# A nanobody against a MobA-like NTP transferase domain

The starting design is a 116-residue nanobody that sits against a largely helical patch of a MobA-like NTP transferase domain-containing protein from Gammaproteobacteria. All structures and statements about binding here come from computation, with no experimental measurement behind them.

Target sequence: MTADDVVVLVLAAGRSRRFGRDKRTARLADGRPLLAATRESVSRTYPLQRLILREGEGPASLGLSPSVPYWRVPSSIREGLGTSLGHAVRTACLDPELAHCRALAIWLGDMPWIAPATSEALLTQARDDTILRPTHDGQPGHPVLFGRTFWPELSNLTGDQGAHELLVRHRERCHHLPVDDPGVLRDVDRPQDLDRSSLRP

Starting nanobody: QVQLVESGGGLVQPRGSLRLSCAASGFDFSKKHMSWYRQAPGKEREMVSTILPDPDLKNYSDSVKGRFTISRDNAKNTVYLHMNSLKPEDTAVYYCNAFGNPDIPWGQGTQVTVSS

Co-folded model of the target and the binder:
């Protein structure tokens, strides 16, 4: 699969409850805002991405270029990772610009350190009828690639658990790819996580 | 047997109208995302419109928005494309398929020709 066969959904509509403030604009040790750095990591490999924001927001309000493609999760839907993802995937299913895509990747908006080599390895193994995720040190990581076969089911997600139940139901179609990249496990959940050196296991 | 049968194409004058039908069998149509595609000579197949199981959830490519209307009848396992204000650039073979279901084979399609 090539990189232009994949749309990346960058999930940034969640609340930063454990962070204490809006982590999307919090700065990494190198000075970059967290969400911007995460988007840059995506952009190193993937030309097609959609930023998923709260209602009332746009990329400019988060210090991003106003030309960044994005979708809003309506305030009328109950908050929750599954509900937000379900809405985003429904939007992807309806987007004519994405009609050629064979997979979508779910990339959390707080994961700036995933290496390009990981994305290249995932593309080599990705299929339109499988779910693929990287592992590092035996632990499943991110991003998670969902072949196009799974998009209708993803579009019906609700609740707070994201895609977990879907992954359990489709265990036989879920493949793991070992990678030498700790960045697939490293999200920013607390302010001390903003320094990459402090996140080393 | 899983099957999709497109019909309703033909030769039409510019600004004319056509209604395409796609009859589905052998799968649970009412739960599928259904799409219309078209393929002009020498071009790749492109998506024209998509409709979800909730028939109020639908969208169109920019080239047909405002001119074409997609609809579905779950009791008849049929998806429709109402084409108005037809242009020569709409000339193509039109296909339906279930979005995200590579195991559902393509039908023969239905030819739409808009005279220049």
């Amino acid at each position: 699969m090539t990189a232009d066969d994949v749309v990346v959904l960058v999930l940034a509509a969640g609340r930063s409850r454990r962070f204490g403030r809006d982590k999307r604009t919090a700065r990494l040790a190198d000075g970059r805002p967290l969400l911007a750095a995460t988007r840059e990591s995506v952009s190193r490999t993937y030309p097609l991405q959609r930023l998923i924001l709260r209602e009332g927001e746009g990329p400019a309000s988060l210090g991003l270029s106003p030309s960044v493609p994005y979708w809003r999760v309506p305030s009328s839907i109950r908050e929750g990772l599954g509900t937000s993802l379900g809405h985003a995937v429904r939007t992807a299913c309806l987007d004519p610009e994405l009609a050629h895509c064979r997979a979508l990747a779910i990339w959390l908006g707080d994961m700036p350190w995933i290496a390009p080599a990981t994305s290249e390895a995932l593309l080599t193994q990705a299929r339109d009828d499988t779910i693929l995720r990287p592992t590092h040190d035996g632990q499943p990581g991110h991003p998670v690639l969902f072949g196009r076969t799974f998009w209708p089911e993803l579009s019906n997600l609700t609740g707070d658990q994201g895609a977990h139940e879907l992954l359990v139901r489709h265990r036989e179609r879920c493949h793991h790819l070992p990678v030498d990249d700790p960045g697939v496990l490293r999200d920013v959940d607390r302010p001390q996580d903003l320094d990459r050196s402090s996140l080393r296991p | 047997q899983v099957q999709l049968v497109e019909s309703g194409g033909g030769l039409v004058q510019p600004r004319g109208s056509l209604r395409l039908s796609c009859a589905a069998s052998g799968f649970d149509f009412s739960k599928k995302h259904m799409s219309w595609y078209r393929q002009a000579p020498g071009k790749e197949r492109e998506m024209v419109s998509t409709i979800l199981p909730d028939p109020d959830l639908k969208n169109y490519s920019d080239s047909v928005k405002g001119r074409f209307t997609i609809s579905r009848d779950n009791a008849k396992n049929t998806v429709y494309l109402h084409m108005n204000s037809l242009k020569p650039e709409d000339t193509a073979v039109y296909y339906c398929n279930a979005f995200g279901n590579p195991d559902i084979p393509w039908g023969q399609g239905t030819q739409v020709t808009v005279s220049s």

Residues are numbered sequentially along each chain, without an antibody numbering scheme.

The nanobody's CDR2 gathers around target Leu94. Thr50, Leu52 and Asn59 all touch it, Asn59 also hydrogen-bonds to its backbone, and Leu52 reaches target Arg90. His33 in CDR1 lies against target Cys93 and Pro152, while Phe99 in CDR3 meets target Cys93, Arg148 and Trp151. Framework Met47 rests on target Ala99. This design serves as the current lead, the reference on which candidates are built and against which they are judged.

## CDR3 and CDR1 around target Cys93

The first candidate changes phenylalanine 99 to asparagine and asparagine 101 to leucine, both in CDR3. It ranks worse. Phe99 loses its defined place against target Cys93, Arg148 and Trp151, while Asn101 has no stable contact to give up. The candidate cannot be placed reliably on the target, so neither new side chain has contacts to interpret.

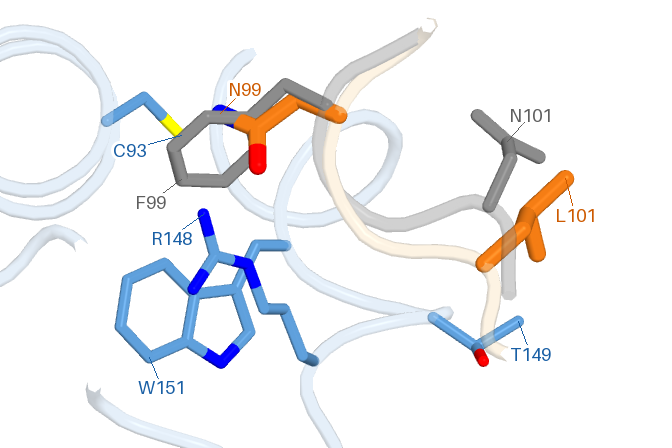
Phenylalanine 99 to asparagine and asparagine 101 to leucine are overlaid on the lead's pose near target Cys93, Arg148, Thr149 and Trp151, with old side chains gray, new ones orange and target residues blue. These views use one predicted model apiece and draw its polar contacts as dashes; the description keeps to bonds found in a majority of the models.

Changing leucine 57 to phenylalanine in CDR2, together with phenylalanine 99 to serine, gives a predicted loss. Leu57 only grazes target Arg90 and Leu94 in the lead, and the larger ring yields no dependable binding mode. Serine may be too short to replace what Phe99 supplies, though either substitution could be responsible.

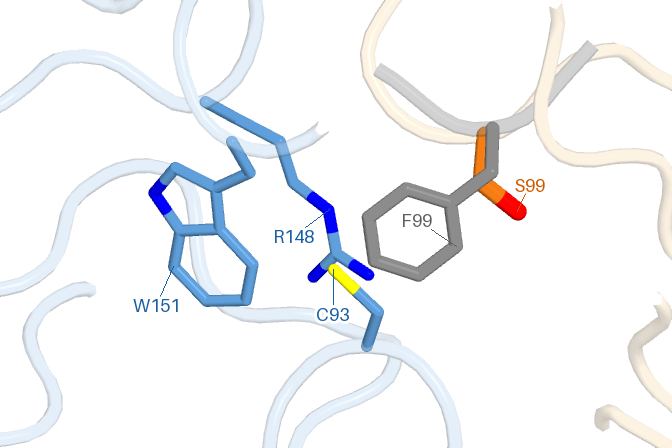
Phenylalanine 99 to serine is shown with target Cys93, Arg148 and Trp151.

With phenylalanine 99 to glycine and proline 102 to lysine, the modelled interface deteriorates. Glycine removes the side chain facing target Cys93, and lysine replaces a proline that brushes target Thr149. Both substitutions give the CDR3 backbone more freedom, which could explain the uncertain placement.

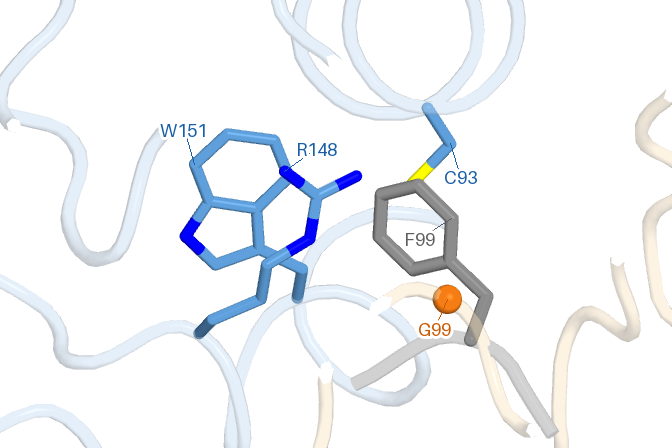
Phenylalanine 99 to glycine is shown beside target Cys93, Arg148 and Trp151.

Histidine 33 to serine, paired with aspartate 103 to proline in CDR3, is expected to reduce affinity. Serine covers much less surface than the ring lying against target Cys93 and Pro152. Asp103 has no lasting contact with the target, but proline could reshape its loop. No clear pose emerges to distinguish these possibilities.

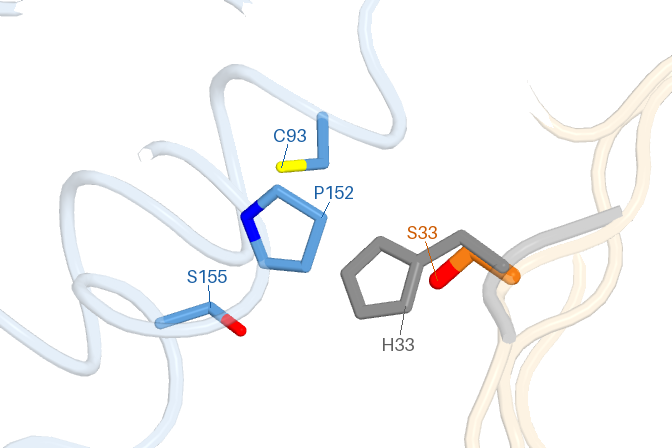
Histidine 33 to serine is overlaid on the lead's pose near target Cys93, Pro152 and Ser155.

## CDR2 and the neighbouring loops

The next candidate carries threonine 50 to asparagine and glycine 100 to arginine, and it ranks below the current lead. Thr50 touches target Leu94, a nonpolar partner that may suit its methyl group better than an amide. Gly100 skims target Arg148 and Thr149, so arginine here could bring crowding and charge repulsion. With the pose unresolved, both explanations are tentative.

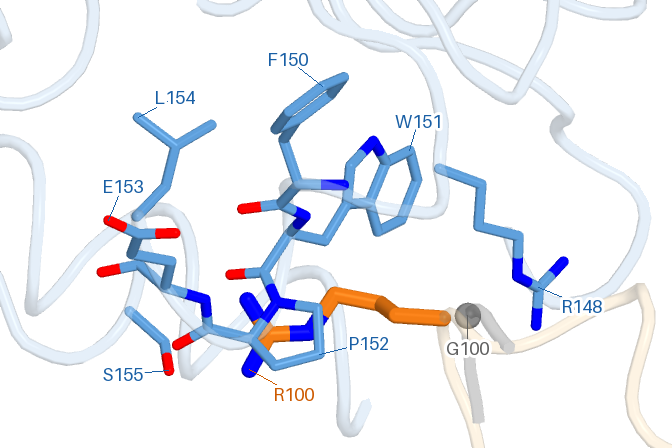
Glycine 100 to arginine is overlaid on the lead's pose beside target residues including Arg148, Trp151, Pro152 and Ser155.

Leucine 52 to methionine and leucine 57 to isoleucine together bring a predicted loss. Leu52 fits against target Arg90 and Leu94, with Leu57 at the fringe of the same patch. Both replacements are hydrophobic, yet the nanobody no longer docks convincingly, suggesting that shape matters here as well as polarity.

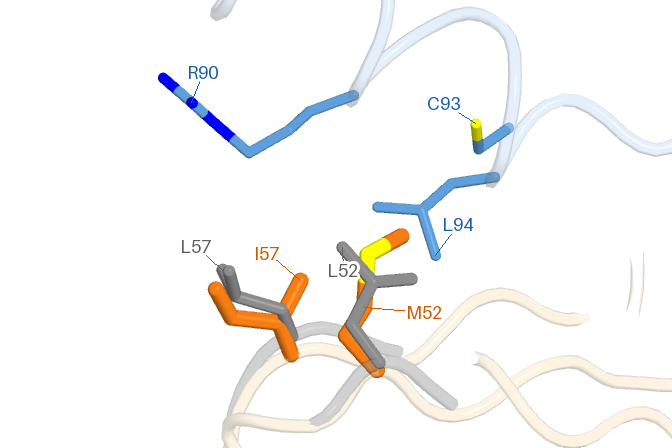
Leucine 52 to methionine and leucine 57 to isoleucine are overlaid on the lead's pose near target Arg90, Cys93 and Leu94.

Combining histidine 33 to phenylalanine with phenylalanine 99 to leucine ranks worse. The original residues share target Cys93 as a partner, so this pair alters the packing on two sides of it at once. The resulting placement is unreliable, and the effect of either substitution alone is unknown.

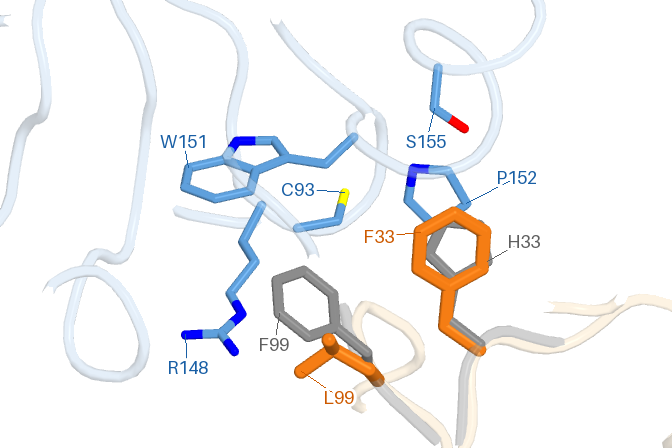
Histidine 33 to phenylalanine and phenylalanine 99 to leucine are overlaid on the lead's pose with target Cys93, Arg148, Trp151, Pro152 and Ser155.

When threonine 50 goes to valine and leucine 52 to alanine, the modelled interface deteriorates. Valine keeps threonine's shape but lacks its hydroxyl, and alanine removes most of the side chain reaching target Arg90 and Leu94. Thinner coverage of Leu94 is a plausible reason that no firm pose appears.

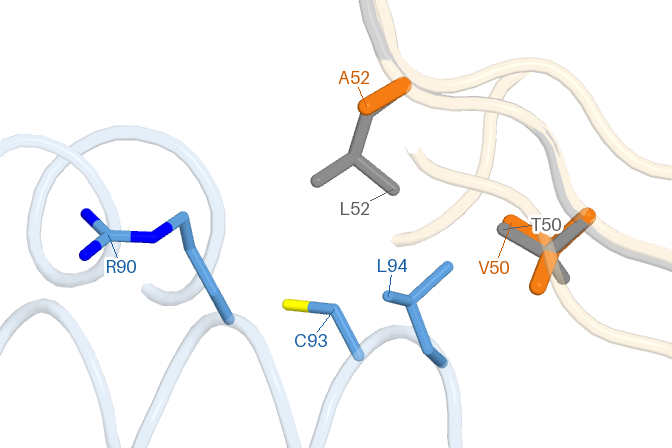
Threonine 50 to valine and leucine 52 to alanine are overlaid on the lead's pose near target Arg90, Cys93 and Leu94.

Leucine 52 to valine with leucine 57 to tyrosine is expected to reduce affinity. The pair shortens the main contact with target Arg90 and Leu94 and enlarges the marginal one. The binding mode becomes uncertain, so the added bulk at 57 apparently cannot stand in for leucine's reach at 52.

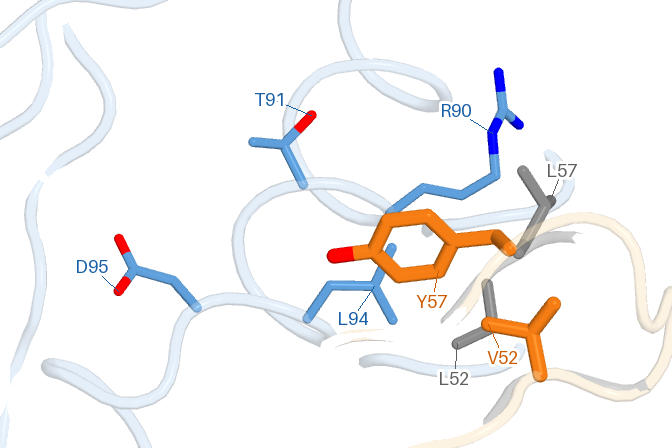
Leucine 52 to valine and leucine 57 to tyrosine are overlaid on the lead's pose near target Arg90, Thr91, Leu94 and Asp95.

## CDR3 and its partners across the interface

Glycine 100 to leucine and proline 102 to methionine produce a predicted loss. Both original residues touch target Thr149 only lightly, and Gly100 also skims Arg148, so contacts say little about why the pose dissolves. Glycine and proline have unusual backbone preferences, and their role may be to shape the loop.

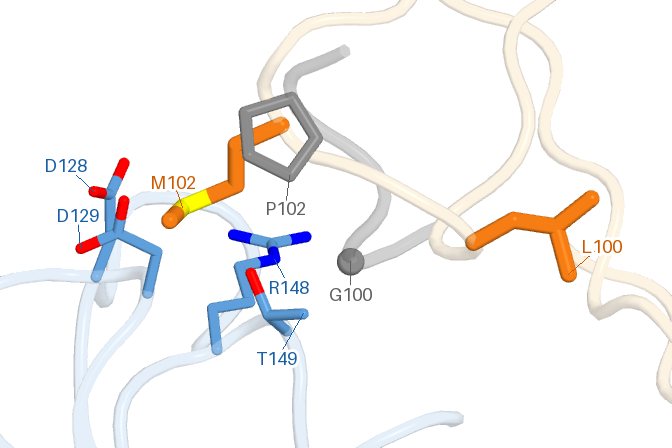
Glycine 100 to leucine and proline 102 to methionine are overlaid on the lead's pose near target Asp128, Asp129, Arg148 and Thr149.

A candidate with histidine 33 to threonine and phenylalanine 99 to proline ranks worse. Both rings that flank target Cys93 give way to smaller residues, and proline also constrains the start of CDR3. Lost surface and an altered backbone could each account for the lack of a well-defined complex.

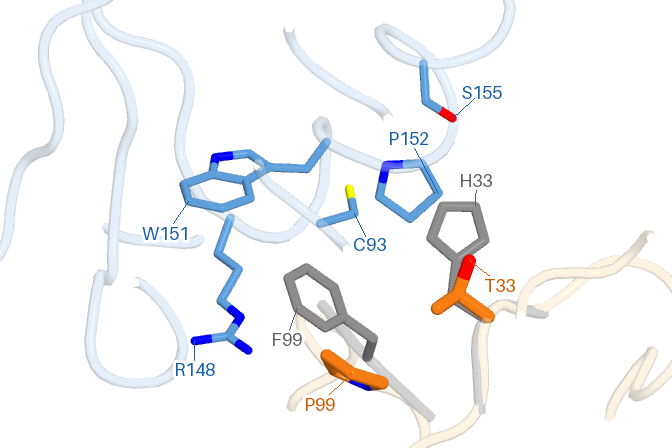
Histidine 33 to threonine and phenylalanine 99 to proline are overlaid on the lead's pose with target Cys93, Arg148, Trp151, Pro152 and Ser155.

Leucine 57 to methionine and asparagine 101 to leucine give a large predicted gain, and this candidate becomes the current lead. Met57 settles against target Arg90, which Leu57 only grazes. Leu101 meets target Thr149, where Asn101 has no stable partner, and the backbone of Phe99 gains a hydrogen bond to target Arg148.

Flexible methionine can follow the hydrocarbon stem of an arginine, and leucine can cover a threonine's methyl group, so the gain plausibly comes from closer packing at both edges. The credit cannot be divided. Leu101 also appears in the first candidate, beside Asn99, so it does not guarantee a gain.

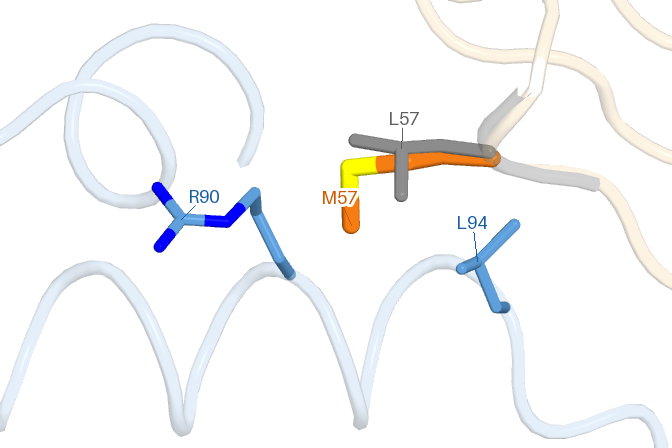
Leucine 57 to methionine is shown with target Arg90 and Leu94.

From this lead, phenylalanine 99 to arginine and leucine 101 to serine rank far worse. Phe99 here touches target Cys93, Arg148, Trp151 and Pro152, and its replacement brings a positive charge close to Arg148. Serine removes the nonpolar surface covering target Thr149. Either could contribute to the loss of a credible pose.

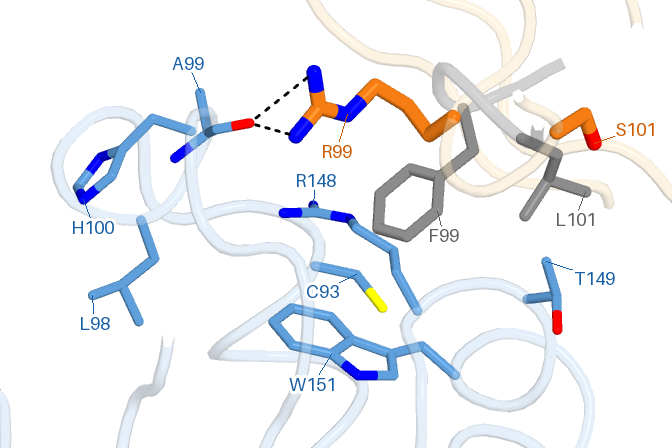
Phenylalanine 99 to arginine and leucine 101 to serine are shown with target residues including Cys93, Arg148, Thr149 and Trp151.

With histidine 33 to phenylalanine and phenylalanine 99 to asparagine, the modelled interface improves, and both substitutions join the current lead. Phe33 keeps histidine's contacts with target Cys93 and Pro152, and rests against Ser155 where His33 makes a hydrogen bond. Asn99 trades ring packing for hydrogen bonds to the target's Cys93 backbone and to Arg148, while keeping its own backbone bond to Arg148. Elsewhere, framework Ser61 meets target Pro96, and Leu101 extends to target Pro152.

Each substitution also appears in an earlier candidate that ranks worse: Asn99 alongside His33, and Phe33 alongside Leu99, both without Met57. One reading is that Phe33 supplies nonpolar cover while Asn99 satisfies nearby polar groups. The pair may also depend on the support of Met57 and Leu101.

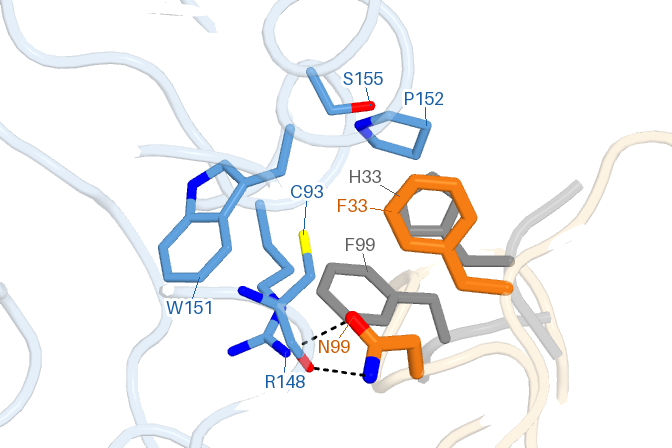
Histidine 33 to phenylalanine and phenylalanine 99 to asparagine are shown with target Cys93, Arg148, Trp151, Pro152 and Ser155.

## CDR1 and CDR2 in and around the contact surface

Aspartate 28 to threonine in CDR1 and proline 53 to threonine in CDR2 are expected to enhance affinity, and both are carried forward. Neither position makes a persistent target contact before or after, so contacts do not explain the result. An indirect effect on loop shape or charge is possible.

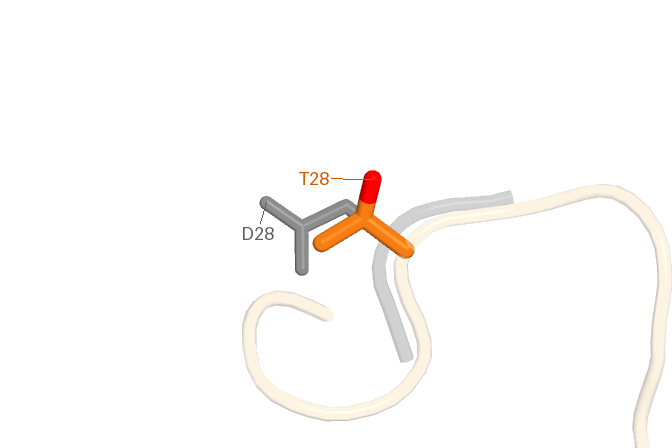
Aspartate 28 to threonine is shown, with no target residue close enough to be drawn.

Phenylalanine 33 to leucine with asparagine 59 to arginine gives a large predicted loss. Leucine lacks the flat face that Phe33 presents to target Cys93, Pro152 and Ser155. Arginine replaces the short amide that hydrogen-bonds to the backbone of target Leu94. The candidate has no trustworthy pose, and the substitutions are not tested separately.

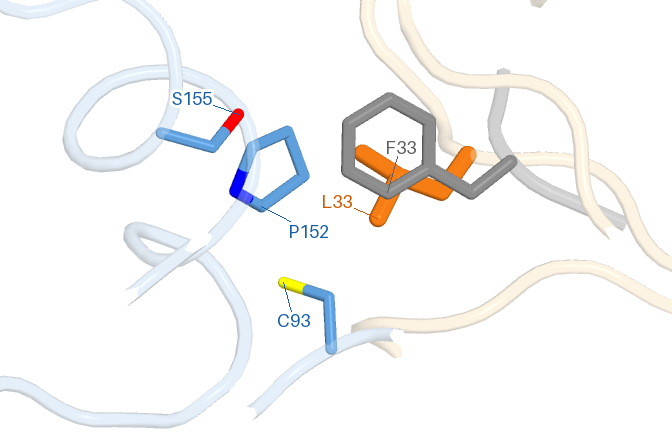
Phenylalanine 33 to leucine is shown with target Cys93, Pro152 and Ser155.

## The whole interface

The best design overall carries Thr28, Phe33, Thr53, Met57, Asn99 and Leu101. It ranks far better than the start, and its interface is predicted with confidence.

Final nanobody: QVQLVESGGGLVQPRGSLRLSCAASGFTFSKKFMSWYRQAPGKEREMVSTILTDPDMKNYSDSVKGRFTISRDNAKNTVYLHMNSLKPEDTAVYYCNANGLPDIPWGQGTQVTVSS

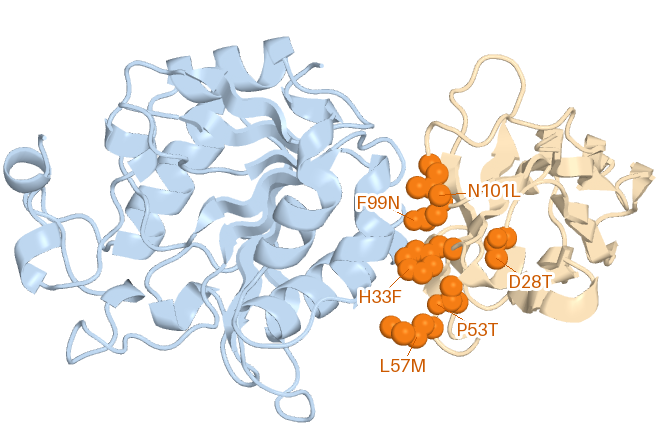
The whole final complex is shown with the target pale blue, the nanobody pale orange and side chains that differ from the start as orange spheres.

The predictions favor close, mostly nonpolar coverage of target Arg90 and Leu94, supplied by binder Thr50, Leu52 and Met57, with Asn59 bonding to the Leu94 backbone. Against target Cys93 and Pro152, they favor a flat ring at binder position 33. With phenylalanine there and Met57 and Leu101 in place, position 99 suits a short amide that bonds to the target's Cys93 backbone and Arg148. Binder Leu101 adds hydrophobic cover over target Thr149 and Pro152. At the rim, binder Met47 and Ser61 meet the target loop around Pro96, and binder Pro102 touches target Asp128.

The predictions argue against shortening binder Leu52, removing the ring at 33, placing arginine at 59, 99 or 100, or replacing Gly100 and Pro102. Each warning rests on paired substitutions, so it is provisional. Above all, the modelled interface favors side chains chosen together, especially at positions 33 and 99.